Client: How does a small helical protein hold on to a surface crowded with arginines and polar side chains, with few greasy patches on offer? That is the site on this DUF1801 domain-containing protein from Alphaproteobacteria.

The target sequence is: MLRLRNLVLQTARETKAAGEIEETLRWGQPSYVPVRRGTGTTIRIDRDTSPAGDIALFVSCQSSLVSEWRAIFPEMTFGGNRSVHLRCDAPLPEAELRQMISMALTYHSSKRKRAAR

The starting minibinder is: QLDNYSPAQLARFRRKAEKATRDVRRMAKADGWSPREELREIGFAIEQAYQDFVAEVDAEEENQ

Modelled complex:
């Protein structure tokens, strides 16, 4: 949990388009909320007791993020349309996770830029 | 806050929130989620619906 939390915060600092990110607890889950409207979407992390992994990163099932992530990183383990699952006993796939987190934090602004083209 | 939106805009948000809730309930039934998991996901789905609504309204007002 601590490594994933740090990676989310580090990626948020590196993702200039995301702007300010608030870390808060919602329903007992560490949540990372874009402060500026119209930039990105909320990321959540939590423990995962399923066979798929030990920890998970969640996004809203109403977003297209998991389908986009699956197209880029088909080897990772996703849960439905809302999560990616990770193991604590292995190194985190940091490059992949940085990309996925950045996509979430710029979710709305990226779609706005594509529509404008 | 919701206080600054027109009745038509609020109806649009309401429809998005209702759809989001139905979608989560469908998944919860199919996947056998606990009531706590279902309620948590409904809350986040409504937040996403609000963010989508805000983005749509902001874009419309920028074009006015």
């Amino acid at each position: 949990m601590l490594r994933l939390r740090n990676l989310v915060l580090q990626t948020a600092r590196e993702t200039k388009a995301a702007g300010e990110i608030e870390e808060t607890l919602r329903w007992g889950q560490p949540s990372y909320v874009p402060v500026r409207r119209g930039t990105g979407t909320t990321i959540r992390i939590d423990r995962d007791t399923s066979p798929a992994g030990d920890i998970a990163l969640f996004v809203s099932c109403q977003s297209s993020l998991v389908s986009e992530w699956r197209a880029i990183f088909p080897e990772m383990t996703f849960g439905g349309n809302r999560s990616v699952h990770l193991r604590c006993d292995a190194p985190l796939p940091e490059a992949e996770l940085r990309q996925m987190i950045s996509m979430a934090l710029t979710y709305h602004s990226s779609k706005r830029k594509r529509a404008a083209r | 806050q919701l206080d600054n939106y027109s009745p038509a805009q609020l109806a649009r948000f309401r429809r998005k929130a209702e759809k989001a809730t139905r979608d989560v309930r469908r998944m919860a039934k199919a996947d056998g989620w606990s009531p706590r998991e279902e309620l948590r996901e409904i809350g986040f789905a409504i937040e996403q619906a609000y963010q989508d609504f805000v983005a749509e309204v902001d874009a419309e007002e920028e074009n006015q």

Consultant: All structures and binding outcomes here are computational estimates, and none has been measured. At the start, the binder's second helix makes most of the contacts. Its E41, E47 and D58 pair with target arginines, its F44 lies against target R26 and R44, and its L39 and R40 meet target W27. The first helix touches target C61 and Q62.

Client: What does the mutation F44L do?

Consultant: It is predicted to diminish binding. Phenylalanine rests on target R26 and R44, whereas the leucine variant has no reliable placement. A flat aromatic ring can stack against arginine's charged group, which leucine probably cannot replace. The starting sequence remains the working design.

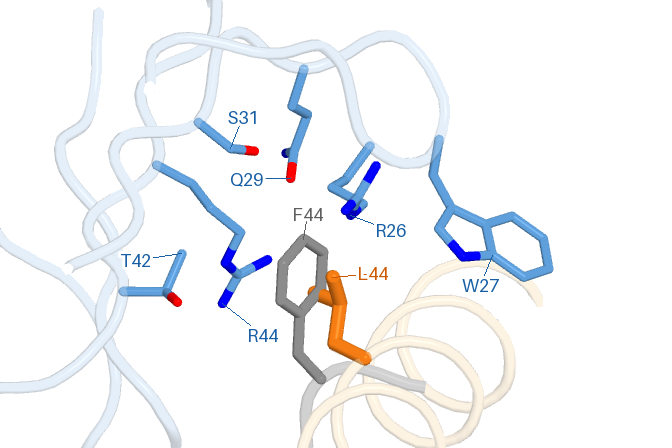
F44L is shown near target R26, W27 and R44, with the old side chain gray, the new one orange and target residues blue. Throughout, dashed lines are the polar contacts of just the one model drawn; the text counts only contacts that most of the models share.

Client: And M27E/P35D?

Consultant: Predicted binding is about the same, so neither is kept. In the first helix, methionine lies against target C61, which glutamate only grazes. Binder position 35 has no lasting contact either way, and binder F44 picks up target T42.

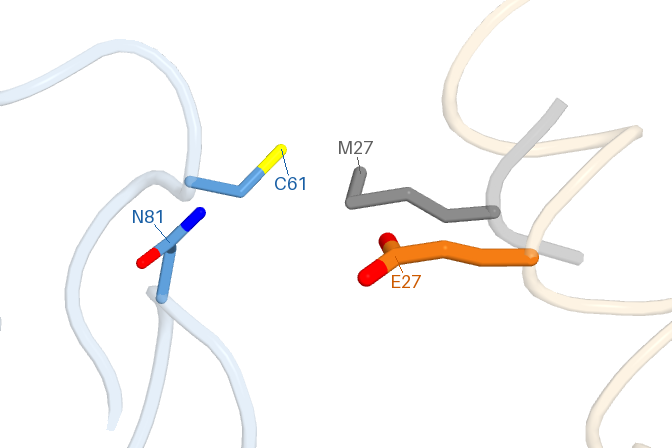
M27E is shown with target C61 and N81.

Client: How does E41K fare?

Consultant: This mutation is predicted to diminish binding and is dropped. Binder E41 forms salt bridges with target R44 and R82, and with lysine the complex becomes uncertain. The likely cause is a positive charge facing arginines that a negative one attracts.

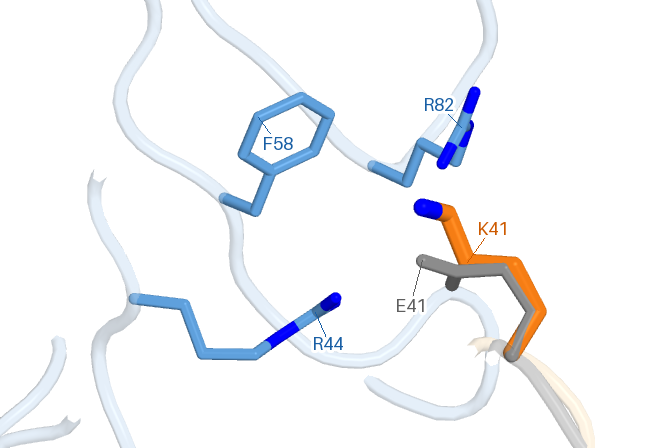
E41K is overlaid on the earlier design's pose, beside target R44, F58 and R82.

Client: What about D23Q/R40K?

Consultant: Binding is expected to hold level, and the working design stays. Glutamine turns a faint contact with target Q62 into a hydrogen bond. Lysine keeps arginine's contact with target W27 but loses target Q29 and the salt bridge to target D46. The effects may cancel, or both may be small.

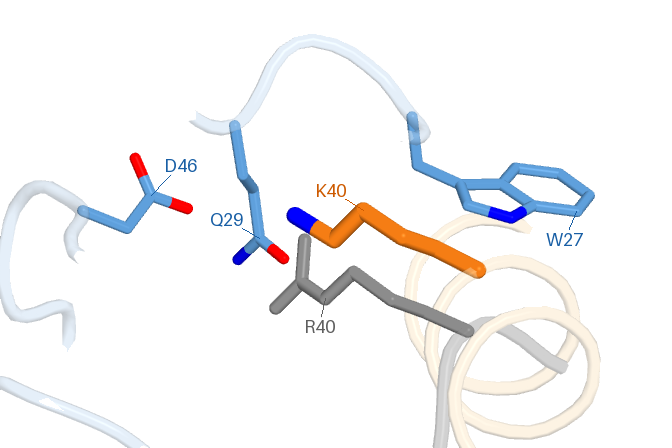
R40K appears with target W27, Q29 and D46.

Client: What comes of E41D/Q48D?

Consultant: The pair is predicted to boost binding and enters the working design. The shorter D41 keeps the bridge to target R82 but lets go of target R44. Further along the second helix, D48 trades glutamine's hydrogen bond to target T41 for a bridge to that same R44, still touching target S60. Binder E47 also reaches target R44, and binder F44 adds target W27 and Q29. The acids may now match the arginines better, though neither mutation can be credited alone.

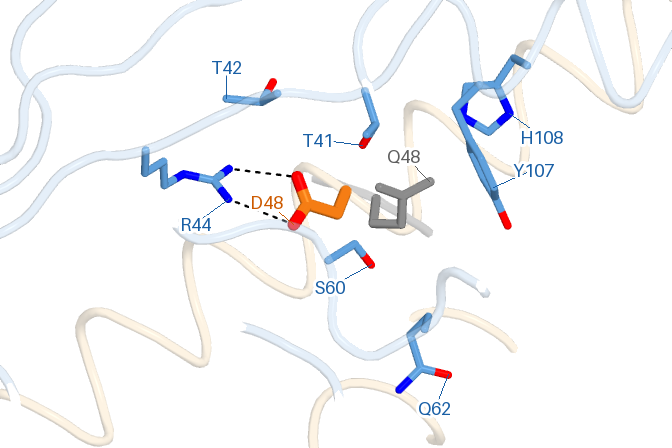
Q48D is shown among target T41, R44, S60 and H108.

Client: On that background, what does F44M do?

Consultant: Methionine is predicted to diminish binding, so F44 stays. The ring contacts target R26, W27, Q29 and R44, while the variant yields no trustworthy arrangement. Taken with leucine, this suggests that a greasy side chain is not enough.

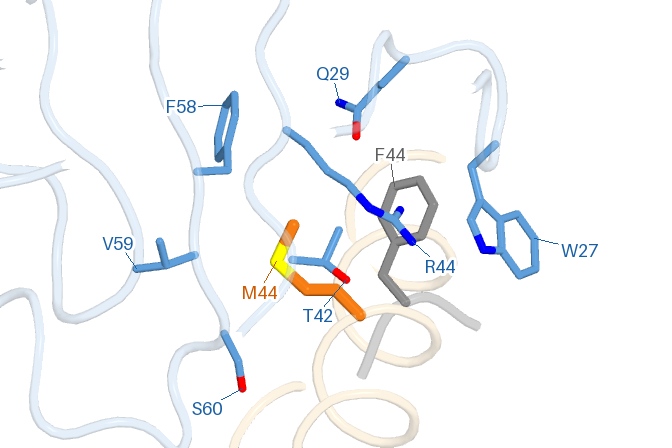
F44M is drawn with target W27, Q29, T42 and R44.

Client: And the trial with K19H/F44W?

Consultant: It is predicted to diminish binding sharply, and both are discarded. In the working design, K19 hydrogen-bonds to target Q62 and F44 nestles by target R26, W27 and R44. The variant cannot be placed with confidence. Tryptophan is aromatic but may be too bulky, although the histidine could share the blame.

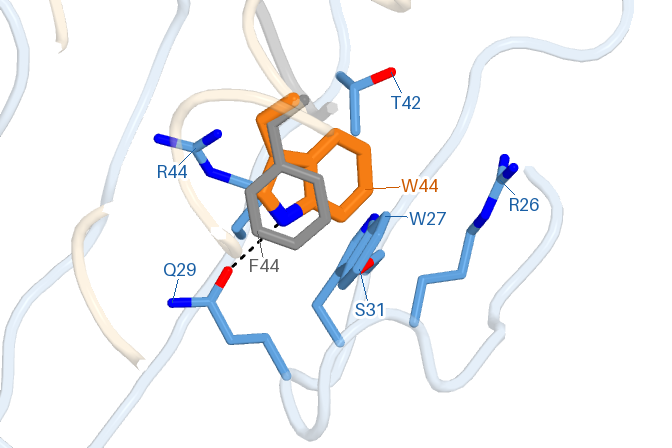
F44W is shown beside target R26, W27, Q29 and R44.

Client: What happens with M27Q?

Consultant: Glutamine is predicted to boost binding and is carried forward. Methionine's packing against target C61 and R82 gives way to a hydrogen bond with target N81, and the binder shifts. Its D23 meets target Q62, its W33 meets target C61, and its E37 bridges to target R82. It gives up the links from its K19 to target Q62, its R40 to target D46 and its F44 to target Q29. A neutral amide may suit this polar edge, where glutamate brings no gain in the earlier paired trial.

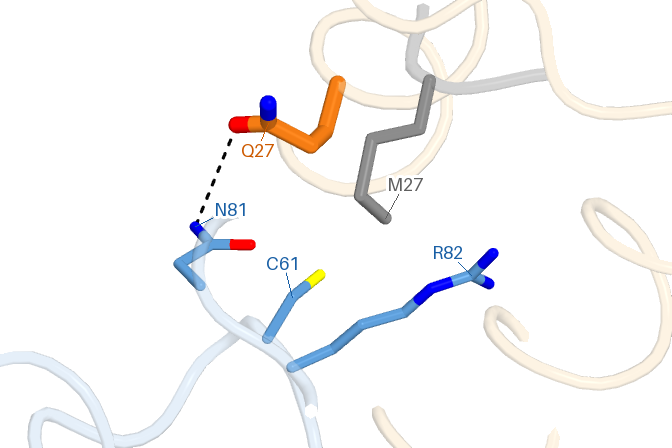
M27Q appears with target C61, N81 and R82.

Client: How about D52S?

Consultant: Little changes in predicted binding, and it is not adopted. Late in the second helix, D52 touches target H108 and bridges to target K111 and R112, while serine merely brushes H108. Binder V24 gains target Q62. Those bridges apparently add little net benefit, as is common when charges are also well served by water.

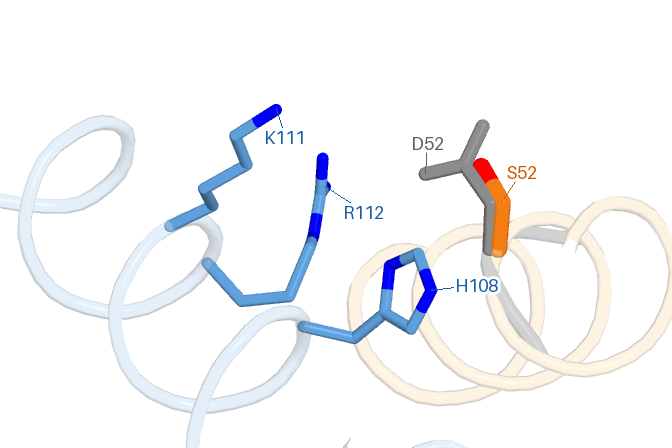
D52S is shown with target H108, K111 and R112.

Client: And D52G/A55S?

Consultant: Together they are predicted to boost binding, and both join the working design. Glycine also gives up the bridges at binder position 52. Where A55 simply rests against target G38, H108 and R112, serine keeps G38 and hydrogen-bonds to R112 and the H108 backbone. Binder A59 gains target R112, and binder V24 replaces A20 and D23 against target Q62. The hydroxyl is a plausible source of the gain, but no trial isolates it.

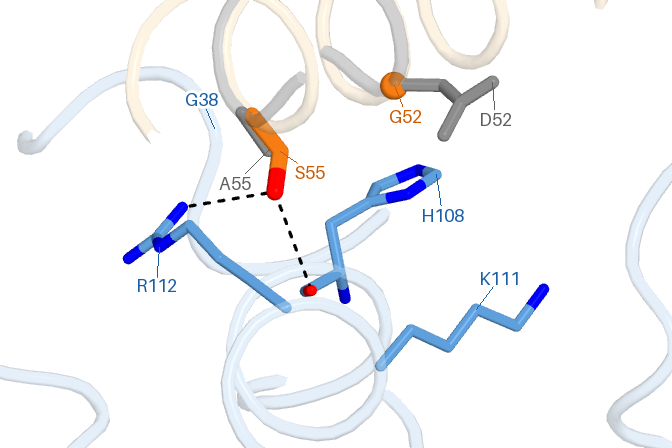
A55S and D52G are drawn with target G38, H108, K111 and R112.

Client: What is the result of W33E/L39M?

Consultant: That combination is predicted to diminish binding and is set aside. In the binder's loop, W33 covers target C61 and R82, whereas glutamate offers only a salt bridge to R82. Methionine touches target W27 as leucine does. Binder D31 gains a bridge to target R82, but binder E37 loses its own, and binder D41 loses target R44. The added acid may just reshuffle charge pairs at the cost of packing, though L39M could also contribute.

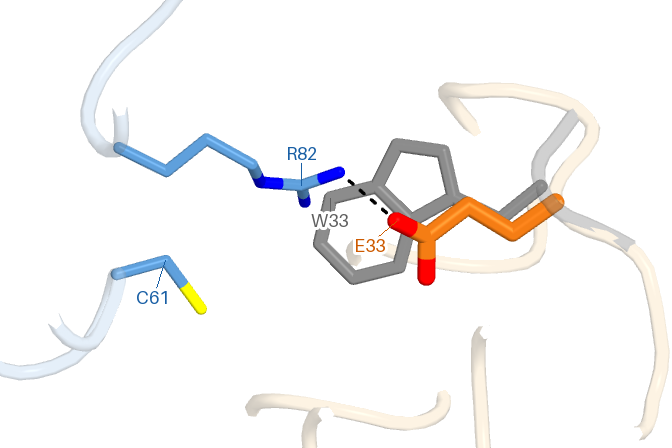
W33E is shown next to target C61 and R82.

Client: What about Q27M/D41E?

Consultant: Restoring these starting residues is predicted to diminish binding, so Q27 and D41 remain. Methionine regains target C61, in place of glutamine's now faint contact with target N81. Either acid at binder position 41 bridges target R44 and R82 in this background. These local contacts do not explain the decline, though binder F44 losing target W27 may matter.

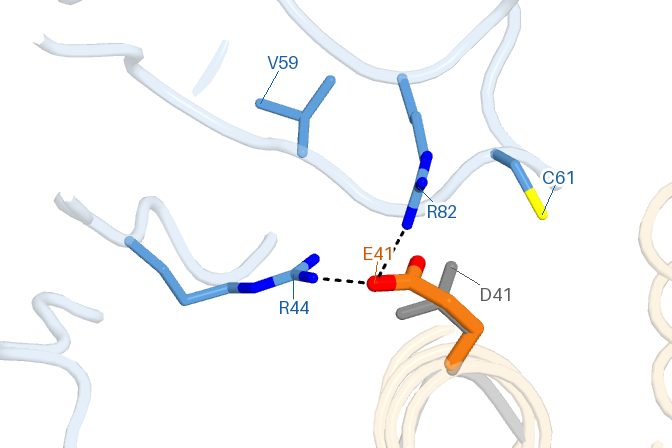
D41E appears with target R44, C61 and R82.

Client: And A30R?

Consultant: Predicted binding is essentially unchanged, and so is the working design. Neither residue at this first-helix position engages the target steadily, although binder Q27 gains contact with target C61 and N81.

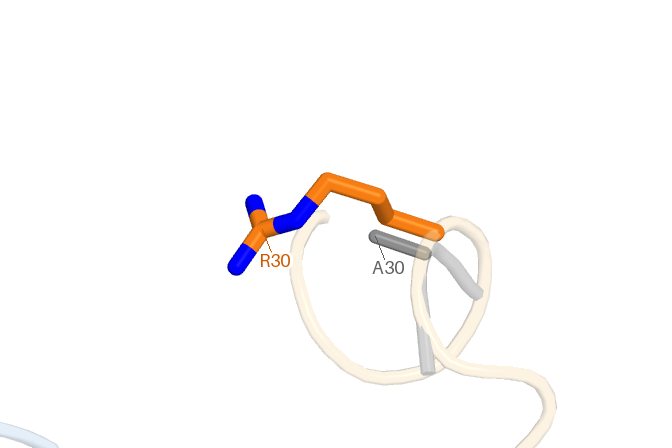
A30R is shown with no target residue close enough to draw.

Client: How does E47D turn out?

Consultant: It comes out about even in predicted binding, and E47 stays. Both acids bridge to target R26, but only glutamate hydrogen-bonds to target T42, so that bond seems dispensable.

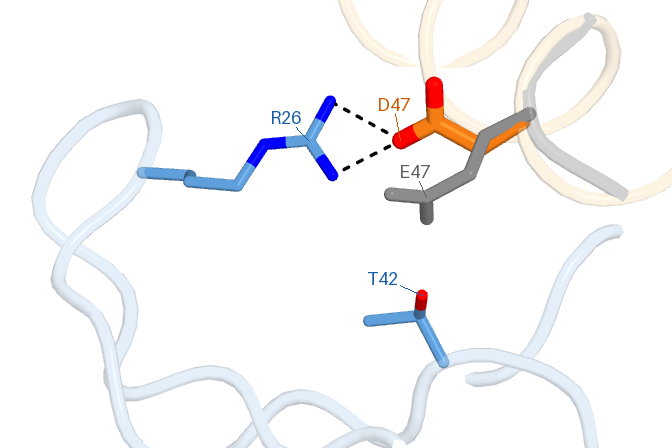
E47D is drawn with target R26 and T42.

Client: What does Q1S/D23N/E61R do?

Consultant: The set is predicted to boost binding, and all three are kept. Asparagine lies against target Q62 and hydrogen-bonds to it, where aspartate hardly reaches. Binder position 1 loses a backbone hydrogen bond to target R37, and position 61 has no stable contact before or after. Binder Q27 engages target C61 and N81. Amide pairing could explain the gain, but D23Q makes a similar bond in a neutral trial, so the credit remains shared.

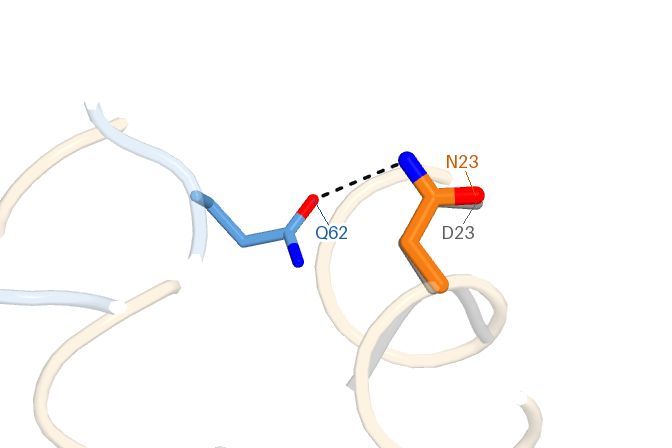
D23N is shown with target Q62.

Client: And R36Y/Q51E?

Consultant: No clear change in binding is predicted, so neither is retained. Tyrosine keeps arginine's packing against target W27 and adds a hydrogen bond to its backbone. Glutamate preserves glutamine's contacts with target G38 and H108 and adds a salt bridge to target R37. The added contacts do not account for the flat result.

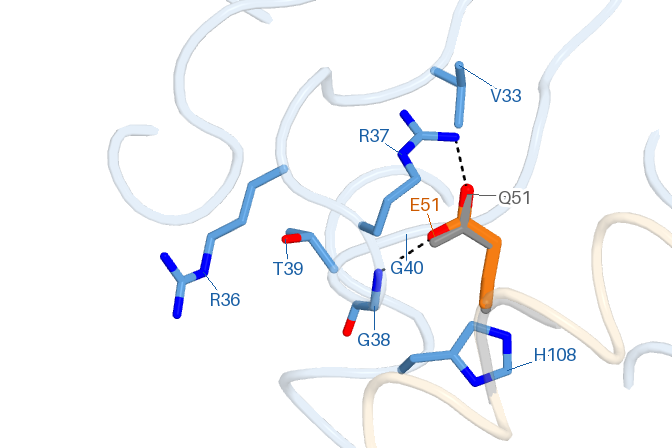
Q51E appears among target R37, G38 and H108.

Client: What about D48S/A59G?

Consultant: These mutations are predicted to diminish binding and are left out. By now D48 hydrogen-bonds to target T41 and H108, and serine does likewise. Glycine nearly loses alanine's contact with target R112. Removing negative charge near a basic surface could be the cost, as could glycine's poorer packing and tendency to loosen helices.

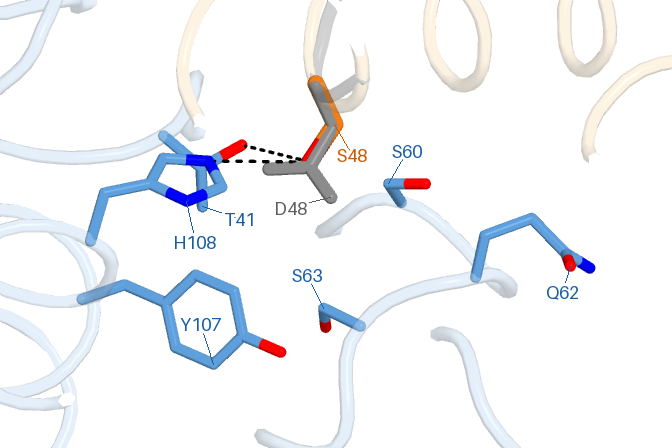
D48S is shown with target T41, S60 and H108.

Client: How does R36E/E37D/R40N fare?

Consultant: It is predicted to diminish binding, so the working design stands. Binder R36 leans on target W27, a contact glutamate loses. D37 keeps the bridge to target R82, and N40 keeps target W27 while removing a positive charge close to target R44 and R82. Binder Q27 also loses target C61. Lost packing may outweigh the eased repulsion, but the mutations cannot be separated.

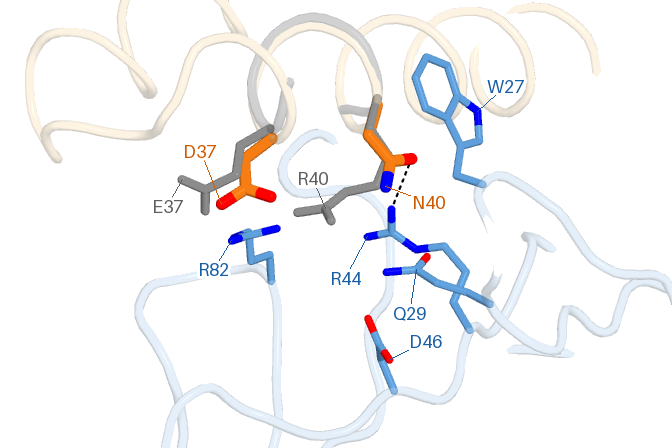
R40N and E37D are drawn with target W27, R44, D46 and R82.

Client: Which design is best overall?

Consultant: The one carrying Q1S/D23N/M27Q/E41D/Q48D/D52G/A55S/E61R. Together these are predicted to boost binding greatly over the start, with a confidently modelled interface.

Its sequence is: SLDNYSPAQLARFRRKAEKATRNVRRQAKADGWSPREELRDIGFAIEDAYQGFVSEVDAERENQ

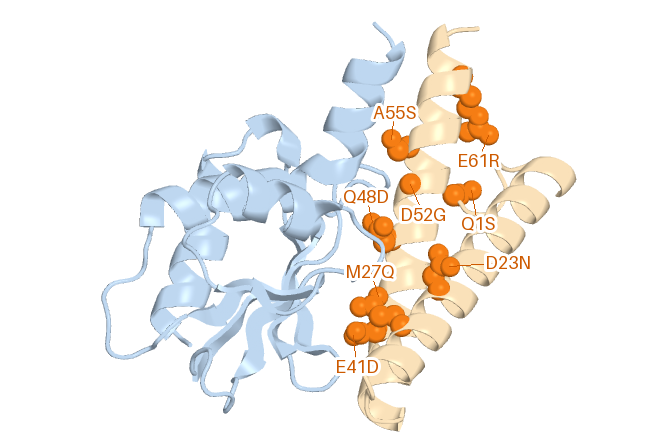
The whole final complex has the target in pale blue and the binder in pale orange, with side chains that differ from the start as orange spheres.

Client: So what does this target want from a binder?

Consultant: The predictions favor a helix with phenylalanine at position 44, set against target R26, W27, T42 and R44, and acids around it. Binder E37 and D41 face target R82, with D41 also reaching target R44. Either acid at binder position 47 serves target R26, and binder D48 sits by target T41 and H108.

Around that core, they favor packing from binder W33 against target C61 and R82, and from binder R36, L39 and R40 against target W27. Neutral polar groups suit the edges: binder N23 at target Q62, binder Q27 at target N81 and binder S55 at target R112. Several of these preferences rest on combined mutations.

The predictions argue against leucine, methionine and probably tryptophan at binder position 44, and against lysine at 41. More tentatively, they discourage replacing binder W33 or R36 with an acid. An extra salt bridge alone does not promise better predicted binding, even on so basic a surface.